The target is SdhE from Methylococcaceae, a small protein that helps attach FAD to succinate dehydrogenase. The binder is an antibody Fv.

Target sequence: MSKTDKQLRWRCRRGSREMELMLMGYLEHGYQHAPAAVQTAFRRLLELPEDQLQRCLLGQQSGIDAELAALVQQIRTAFSAGA

Starting design: VH: EVQLVESGAEVKKPGSSVKVSCMASGGNFRHSAFSWVRQAPGQGLEWMGGIDPKSGETNYAQKFQGRVTITADASTSTVYMELSSLRSEDTAVYYCARRSLLYYLSKDPKVKVVWGQGTTVTVSS VL: QSALTQPASLSGSPGQSITISCSGSSSNIGRYDFVSWYQQHPGKAPKLIIYDVNKRPSGVSDRLSGSKSGTTASLTISGLQAEDEADYYCSSPKSGERRVFGGGTKLTVL

Predicted complex (target, then binder):
């Protein structure tokens, strides 16, 4: 695992366990298959202020741009599906 | 199509541990998340925890934190749940359930959850 | 006692509509739009029938619908049929845990 991969995984760690699971899930199963622009969007998502990140991941008003909003919707759907 | 086959029924003494296995066939094990849900006789469903086998990430219900351990072995496509310090109230059917994580690649996934047949664990002296 | 409260039992006649409630709190249903519903027939594993409050998996009848208001979720079954007689469980993430289940509702079709 590269130093950059370790840093990115570390940045998915949050005080909220459900947010960690959502972010880690995307990192492990979506990120490597995503176009470079979407990979850049994910890194931008991780840099949001914590309260803004929480609001967008929970489906609340967050003020994020369309590129981030599309990514967040994919993350939310994948997290919410199933048991 | 994905199928989940759980290990056979167990009879255990109080204070011991049980380890139930859940073998997946079909589907993509690397892009699956697994959960364990138990149901005591005549009672409701109780979520115990889950694992993402690729990342190793686990999440346990607070009630079971410290007594439950969920692990995965990708080489055998098998997930395990171990419950320690067994008591009579742990007598239940233990289900594994699987969902696809390929949903992260789709804007409109066809959601499906696959369940094992359930494993009966009886705890008695 | 469950963090999500459901009526223990309900009954309805064939052809009627029935609604099963699931009362939670600001730490679960009020926090997330991730309510799921499961149907369980005797001796069978549970089956996912609703996810994301109101979405149906493939193969689930459009007679089944879900909704949410504040901290309460609802499952509505229209045109009741004998095969709808089962136990029903709501589920939501809770702060710190991926899932909690409601206590379950036994639906009888008379």
């Amino acid at each position: 695992m590269s130093k950059t991969d370790k840093q990115l995984r570390w940045r998915c760690r949050r005080g909220s366990r459900e947010m960690e699971l959502m972010l880690m899930g995307y990192l492990e199963h979506g990120y490597q298959h995503a176009p470079a622009a979407v990979q850049t969007a994910f890194r931008r998502l991780l840099e949001l202020p914590e309260d803004q990140l929480q609001r967008c991941l929970l489906g609340q008003q967050s003020g994020i741009d369309a590129e981030l909003a599309a990514l967040v919707q994919q993350i939310r759907t994948a997290f919410s599906a199933g048991a | 199509e994905v199928q989940l086959v759980e290990s056979g029924a167990e009879v255990k003494k109080p204070g011991s541990s049980v380890k139930v296995s859940c073998m997946a066939s079909g589907g993509n094990f690397r892009h699956s998340a697994f959960s364990w849900v138990r149901q005591a006789p005549g009672q409701g469903l109780e979520w115990m925890g889950g694992i993402d086998p690729k990342s190793g990430e686990t999440n346990y219900a607070q009630k079971f934190q410290g007594r439950v351990t969920i692990t995965a072995d990708a080489s055998t496509s098998t997930v395990y749940m171990e419950l320690s310090s067994l008591r009579s109230e742990d007598t239940a059917v233990y289900y594994c359930a699987r969902r696809s994580l390929l949903y992260y690649l789709s804007k409109d996934p066809k959601v499906k959850v696959v369940w094992g047949q359930g494993t009966t664990v009886t705890v008695s002296s | 006692q469950s963090a999500l409260t459901q009526p223990a039992s309900l009954s309805g006649s064939p052809g009627q509509s029935i609604t099963i409630s699931c009362s939670g709190s600001s730490s679960n249903i009020g926090r997330y739009d991730f309510v799921s519903w499961y149907q369980q027939h005797p001796g069978k594993a549970p089956k996912l029938i609703i996810y994301d409050v109101n979405k149906r998996p493939s193969g689930v009848s459009d007679r089944l619908s879900g909704s949410k208001s504040g901290t309460t979720a609802s499952l509505t079954i229209s045109g009741l049929q004998a095969e709808d007689e089962a136990d029903y469980y709501c589920s939501s993430p809770k702060s710190g845990e991926r899932r909690v289940f409601g206590g379950g509702t036994k639906l009888t079709v008379l």

The site spans the helix from R17 to H33, a patch around L58, and the last helix from Q73 onward, which ends in the short tail A81, G82 and A83. Binder residues carry H: for the heavy chain or L: for the light chain, target residues have no prefix, and numbering is sequential along each chain. All structures and binding effects here are model predictions, and experiments might show something different.

True or false: with H:R30M, H:S35D and L:R99D, is the binder predicted to bind less well than the starting design? True, by a wide margin, and no reliable pose emerges. H:R30 only grazed H29, but H:S35 hydrogen-bonded to the backbone of A83, and L:R99 in CDR-L3 to that of S80 and G82. Aspartates probably suit the tail's carbonyl oxygens poorly, though no single change can be blamed. The starting design remains the running best.

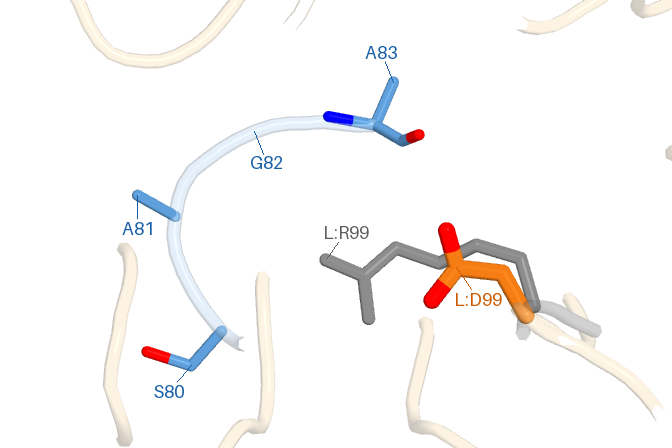
L:R99D near S80 to A83, with the candidate laid onto the earlier pose; in close-ups the old side chain is gray, the new one orange and target residues blue. Throughout, dashed lines are the polar contacts of just the one model drawn; the text goes by what most predictions agree on, which may be fewer bonds.

Does H:L105T weaken the interaction with the target? No, the predicted interaction is essentially unaffected. The CDR-H3 leucine lay against G30 and H33, whereas the smaller threonine just brushes H29, G30 and Q74. That packing appears dispensable, but the change brings no gain and is not kept.

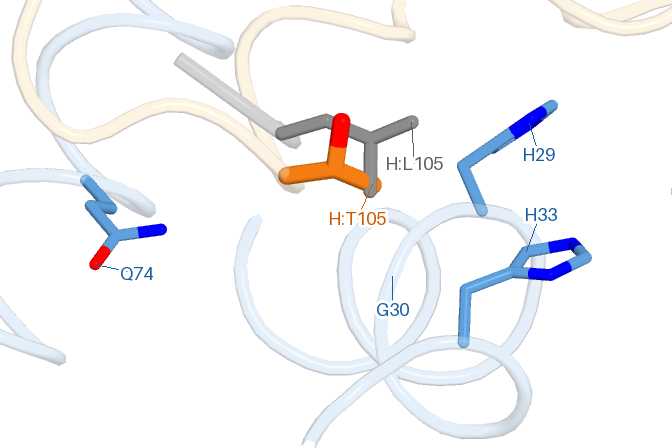
H:L105T with H29, G30, H33 and Q74.

Is L:Y32I likely to improve, impair or maintain binding? It likely improves it. The CDR-L1 tyrosine hydrogen-bonded to E18 and rested on E18 and L58, and isoleucine keeps only the L58 contact. Next door, L:D33 gains a backbone-to-backbone hydrogen bond with L58 and packs against G59. A compact hydrophobic side chain may let the loop settle closer, outweighing the lost bond. This candidate becomes the running best.

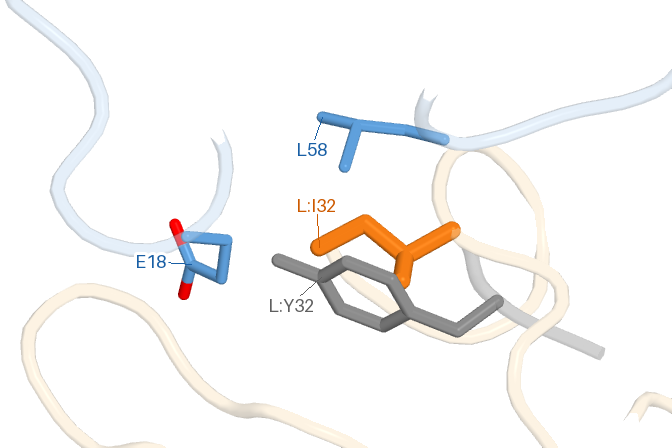
L:Y32I with E18 and L58.

Following H:H31Y, H:N59E and H:S106H, how does the binder compare with the running best? It is predicted to bind worse. In CDR-H1, the tyrosine trades histidine's hydrogen bond to H29 for one to H33. H:E59 packs against L21, and position H:106 still only skims Q74. Meanwhile H:E57 and H:T58 lose their bonds to R17, so the new contacts may come at the cost of a shifted fit. The changes are dropped.

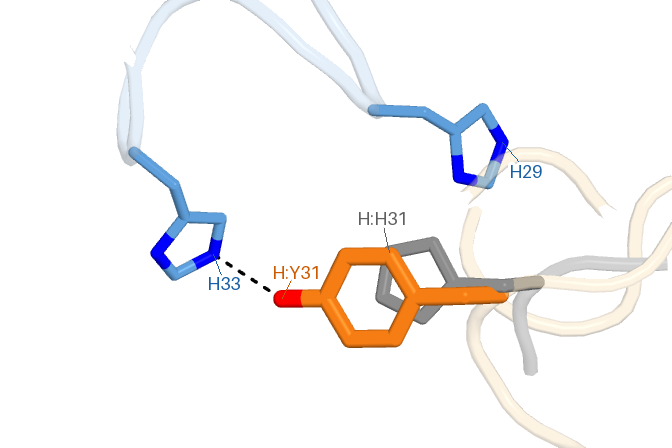
H:H31Y with H29 and H33.

What do L:R31K, L:Y51F and L:G96S do to binding? They leave predicted binding about unchanged and are not kept. Position L:31 stays marginal near L58, and L:S96 leans on R17 in place of glycine's backbone bond to E18. The framework phenylalanine covers A81 as tyrosine did, suggesting that the ring matters more than its hydroxyl.

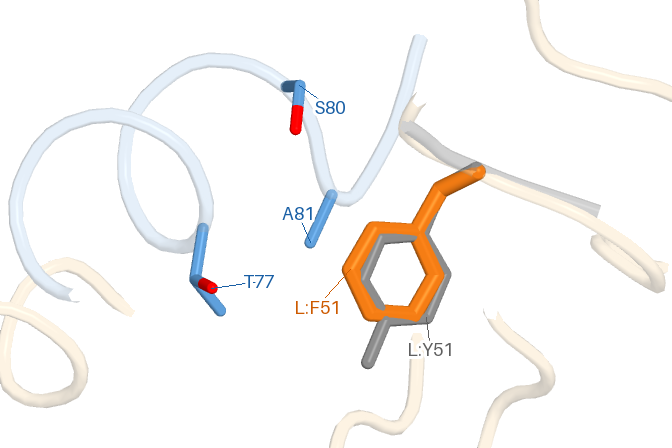
L:Y51F with T77, S80 and A81.

True or false: do H:Y103I, L:I32M and L:R99N leave the binder weaker than the running best? False; it is predicted to bind about as well, and the running best stands. H:I103 packs on T77 and A78 instead of A78 and A81. L:M32 reaches E18 as well as L58, but L:D33 loses its hold on L58 and G59. L:N99 gives up arginine's hydrogen bonds to the tail, so a positive charge there seems not to be essential.

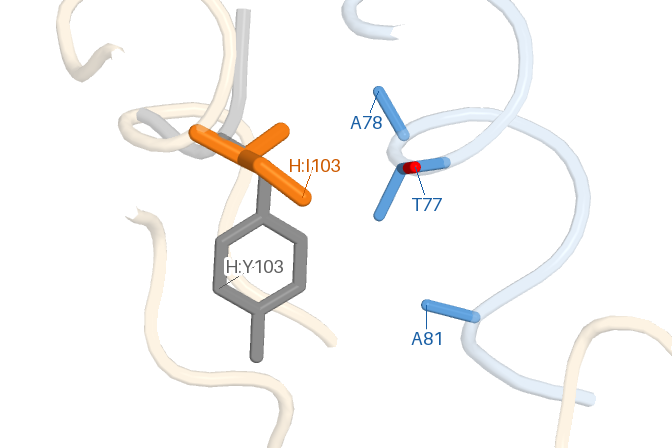
H:Y103I with T77, A78 and A81.

Does H:R99K weaken the interaction? No, the modelled interaction stays much the same. The CDR-H3 arginine bonded to the backbone of A78 and touched G82. Lysine keeps both and adds the F79 backbone and A81. Either basic side chain seems able to serve the carbonyls exposed at the helix end, and arginine stays.

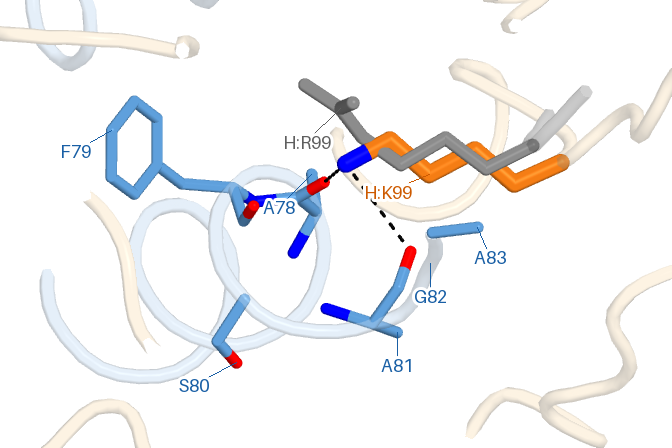
H:R99K with the stretch from A78 to A83.

Would H:T58R improve, impair or maintain binding? It likely maintains it. This CDR-H2 position bonds to R17 through its own backbone, which arginine can do as well as threonine. The change is not carried forward.

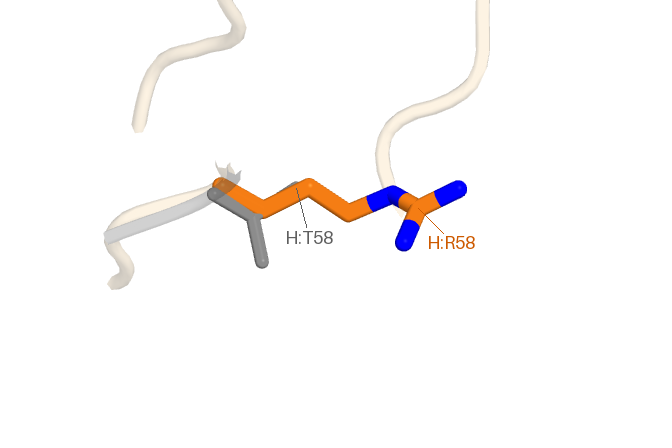
H:T58R, with no target residue close enough to be drawn.

After H:V113T, L:R31A and L:F34R, how does the binder compare with the running best? Its predicted binding is worse, so the changes are discarded. H:T113 loses valine's contact with G82, while L:31 remains peripheral. L:F34 in CDR-L1 nestled among M22, R76, F79 and S80. Arginine there gains a salt bridge to E18 and backbone bonds to R76 and F79, but brings its charge close to that of R76. This partly hydrophobic patch may prefer a ring, although the change is not tested alone.

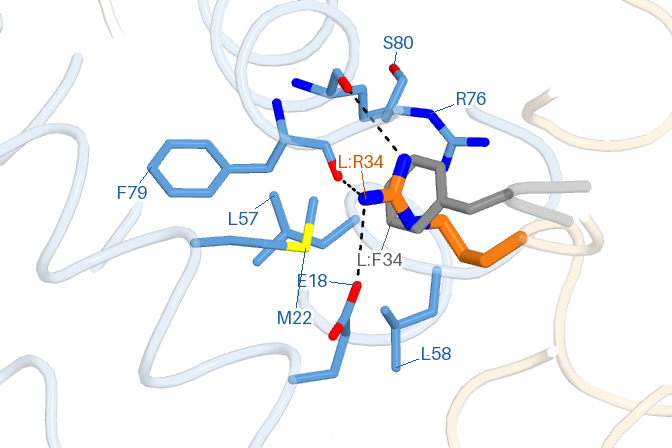
L:F34R with E18, M22, L58, R76, F79 and nearby residues.

What effect do H:S106N, L:P93E and L:R98Q have on binding? They are predicted to impair it severely, leaving no dependable pose, and are dropped. H:S106 scarcely met Q74. In CDR-L3, L:P93 sat against E18, and L:R98 bonded to the backbone of F79, G82 and A83. Placing an acid beside E18 and removing the arginine from the tail are both plausible causes.

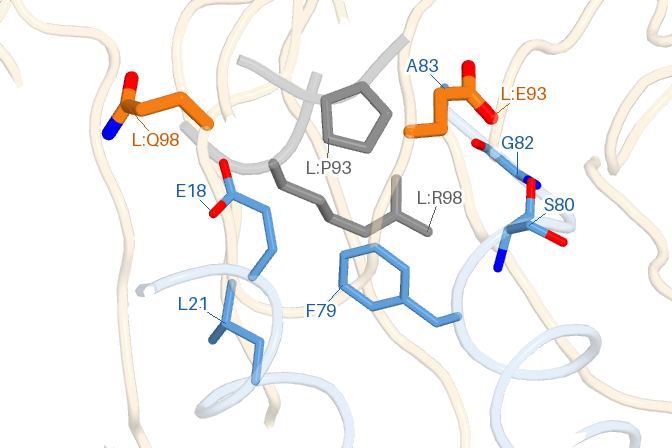
L:R98Q and L:P93E near E18, F79, G82 and A83, with the candidate laid onto the earlier pose.

True or false: with H:R30D, L:Y51F and L:P93D, does the binder fall short of the running best? True; predicted binding is far worse, again without a trustworthy pose, and nothing is kept. L:Y51F, over A81, was tolerated in an earlier combination. Both candidates with an acid at L:93 fare badly, which fits repulsion from E18 or loss of proline's loop shape. Yet both that replace H:R30 also fare badly, despite its faint contact with H29, so the cause stays open.

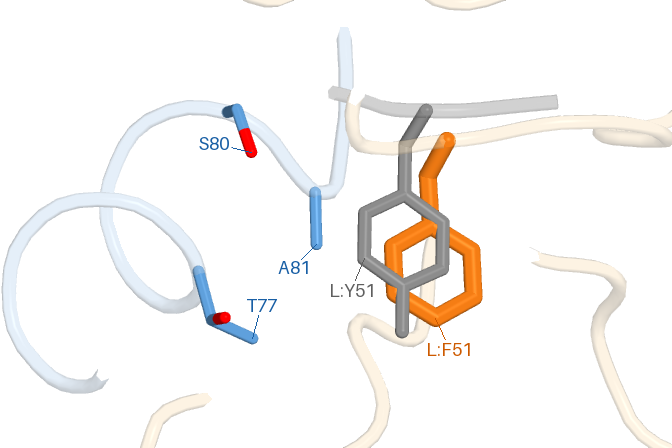
L:Y51F near T77, S80 and A81, with the candidate laid onto the earlier pose.

Does H:E57Y weaken the interaction? No, it is expected to make little difference, and it is not kept. The CDR-H2 glutamate's salt bridge with R17 gives way to a hydrogen bond to R17 and packing against L21. This edge of the site apparently does not need a charge pair.

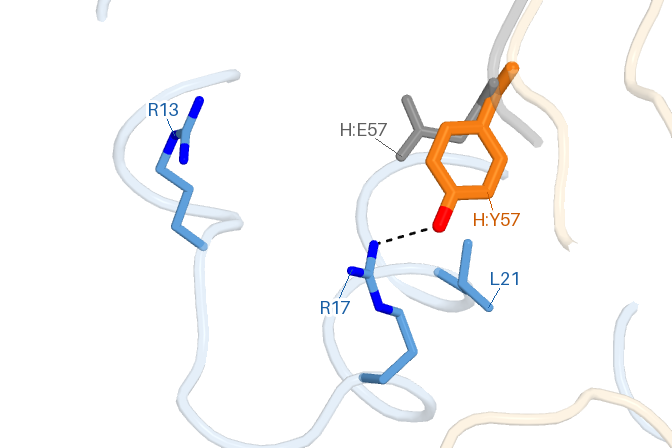
H:E57Y with R13, R17 and L21.

Are H:R99K, H:L101I and H:L105P likely to improve, impair or maintain binding? They likely impair it and are discarded. H:K99, neutral on its own, still bonds to A78. H:I101 touches A78 instead of H29, and H:P105 leaves G30 and H33, while H:Y104 slips off G25 and Y26. Since threonine was tolerated at H:105, proline's rigid backbone or the branching at H:101 may be reshaping CDR-H3.

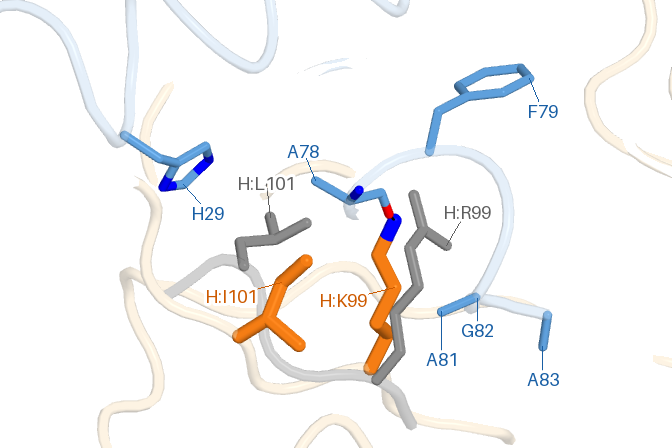
H:R99K and H:L101I with H29, A78, F79 and the tail from A81 to A83.

Following H:D52E, H:L101Y and L:D33N, how does the binder compare with the running best? It is computed to bind worse, and the running best stands. L:N33 preserves the contacts with L58 and G59 and adds a backbone bond to R76, and H:Y101 reaches A78 as well as H29. In CDR-H2, however, the longer H:E52 loses aspartate's hydrogen bond to H29. That loss, or crowding by the tyrosine, could account for the decline.

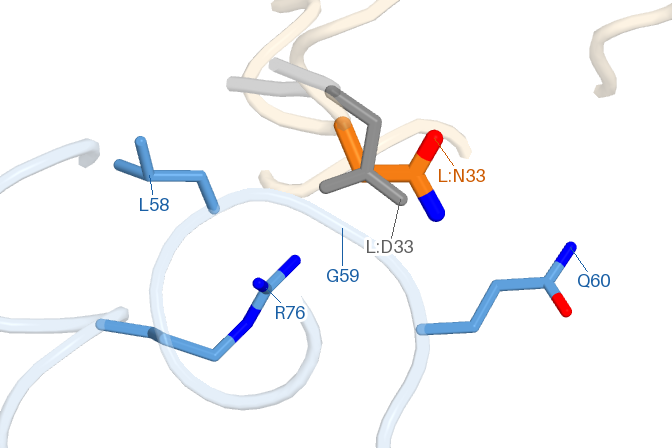
L:D33N with L58, G59, Q60 and R76.

What do L:R31K, L:S95G and L:E97A do to binding? They are predicted to enhance it greatly, and this candidate becomes the running best. Local contacts explain little: L:K31 grazes L58, L:G95 keeps serine's backbone bond to E18, and L:A97 brushes L21 where glutamate brushed E18. Elsewhere, L:D52 bonds to S80, L:K55 bonds to Q73 and H:Y103 reaches T77, while H:E57 and H:T58 release R17. Removing an acid near E18 and making CDR-L3 more flexible may improve the seating on the last helix, but no change can be credited individually.

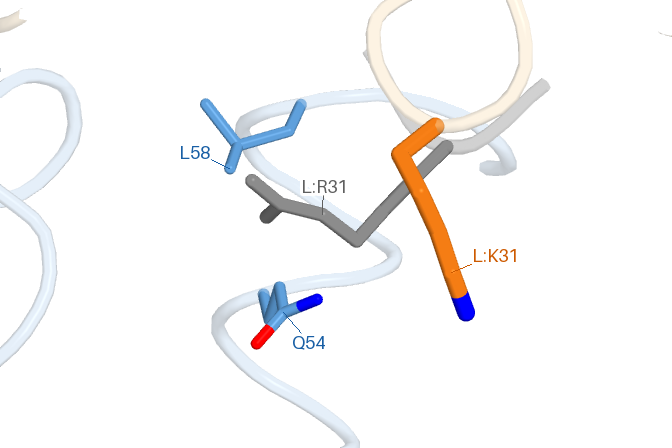
L:R31K with Q54 and L58.

True or false: does L:Y51R leave the binder weaker than the running best? True, it is predicted to bind less well, so tyrosine stays. The ring packed against A81, whereas arginine makes only glancing contact with T77, S80 and A81. The salt bridge from L:D52 to R76 and the bond from L:K55 to Q73 also disappear. Together with the tolerated phenylalanine, this suggests that a flat aromatic face suits the small methyl group of A81.

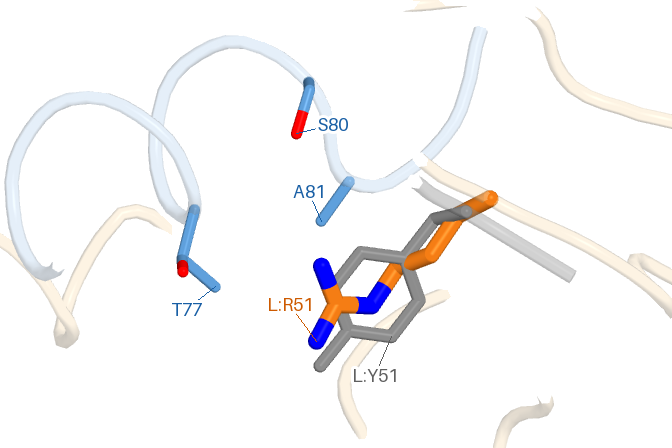
L:Y51R with T77, S80 and A81.

Does L:K94G weaken the interaction? No, the prediction is essentially level, and the change is not kept. The CDR-L3 lysine hardly reached E18, and glycine has no lasting contact. L:G95 loses its bond to E18, perhaps offset by new contacts with A83 from H:S35 and H:R99.

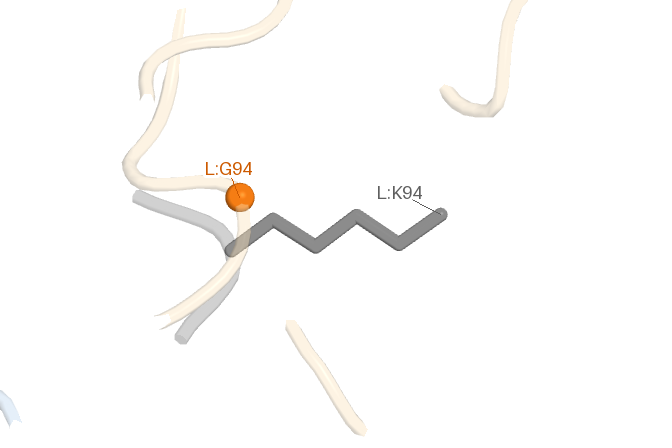
L:K94G, with no target residue close enough to be drawn.

Would H:E57T, H:Y104E and L:R99Y improve, impair or maintain binding? They likely impair it greatly and are dropped. Position H:57 has no steady contact before or after, and L:Y99 retains the bond to the F79 backbone. H:Y104 had fitted between helices against G25, Y26, H29, I75 and A78, but glutamate keeps only the backbone bond to Q74. Emptying that largely nonpolar groove is the most plausible cause, though it is not isolated.

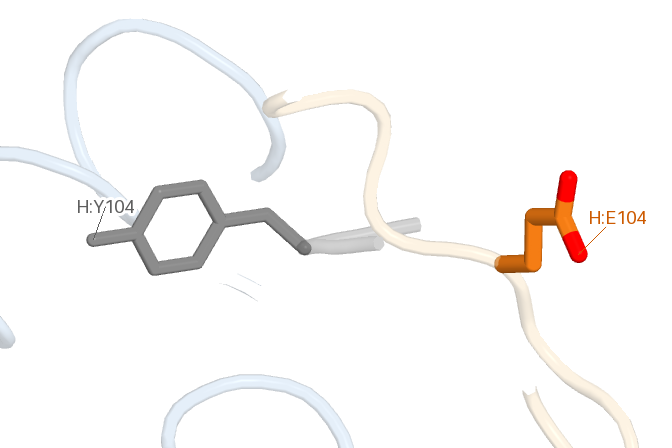
H:Y104E, with the old binder laid onto the new pose and no target residue close enough to be drawn.

The best design overall carries L:R31K, L:Y32I, L:S95G and L:E97A. It is predicted to bind far better than the start, with a confidently modelled interface.

Final design: VH: EVQLVESGAEVKKPGSSVKVSCMASGGNFRHSAFSWVRQAPGQGLEWMGGIDPKSGETNYAQKFQGRVTITADASTSTVYMELSSLRSEDTAVYYCARRSLLYYLSKDPKVKVVWGQGTTVTVSS VL: QSALTQPASLSGSPGQSITISCSGSSSNIGKIDFVSWYQQHPGKAPKLIIYDVNKRPSGVSDRLSGSKSGTTASLTISGLQAEDEADYYCSSPKGGARRVFGGGTKLTVL

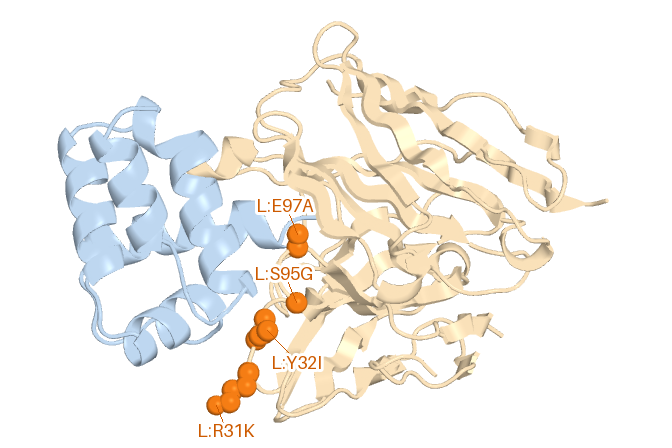
The whole final complex, with the target pale blue, the binder pale orange and side chains that differ from the start as orange spheres.

What does this target want from a binder? The predictions favor aromatic rings at H:104 in the groove between helices, at L:34 against M22 and F79, and at L:51 over A81, where the evidence is most direct. They favor isoleucine over tyrosine at L:32, with the L:33 backbone paired to L58. Around the helix end and tail, the favored designs offer hydrogen-bond donors, including H:S35 and arginine or lysine at H:99. They also keep H:H31, H:D52 and H:L101 around H29, and L:D52 and L:K55 facing R76, S80 and Q73. Near E18, they favor small, uncharged residues at L:95 and L:97, a gain seen together with L:K31.

The predictions disfavor charges in place of those rings, acids facing the tail or E18, and proline at H:105, though most of this evidence comes from combined changes. H:R30 and L:R98 are safer left alone, while H:57, H:58 and L:94 appear to tolerate substitution.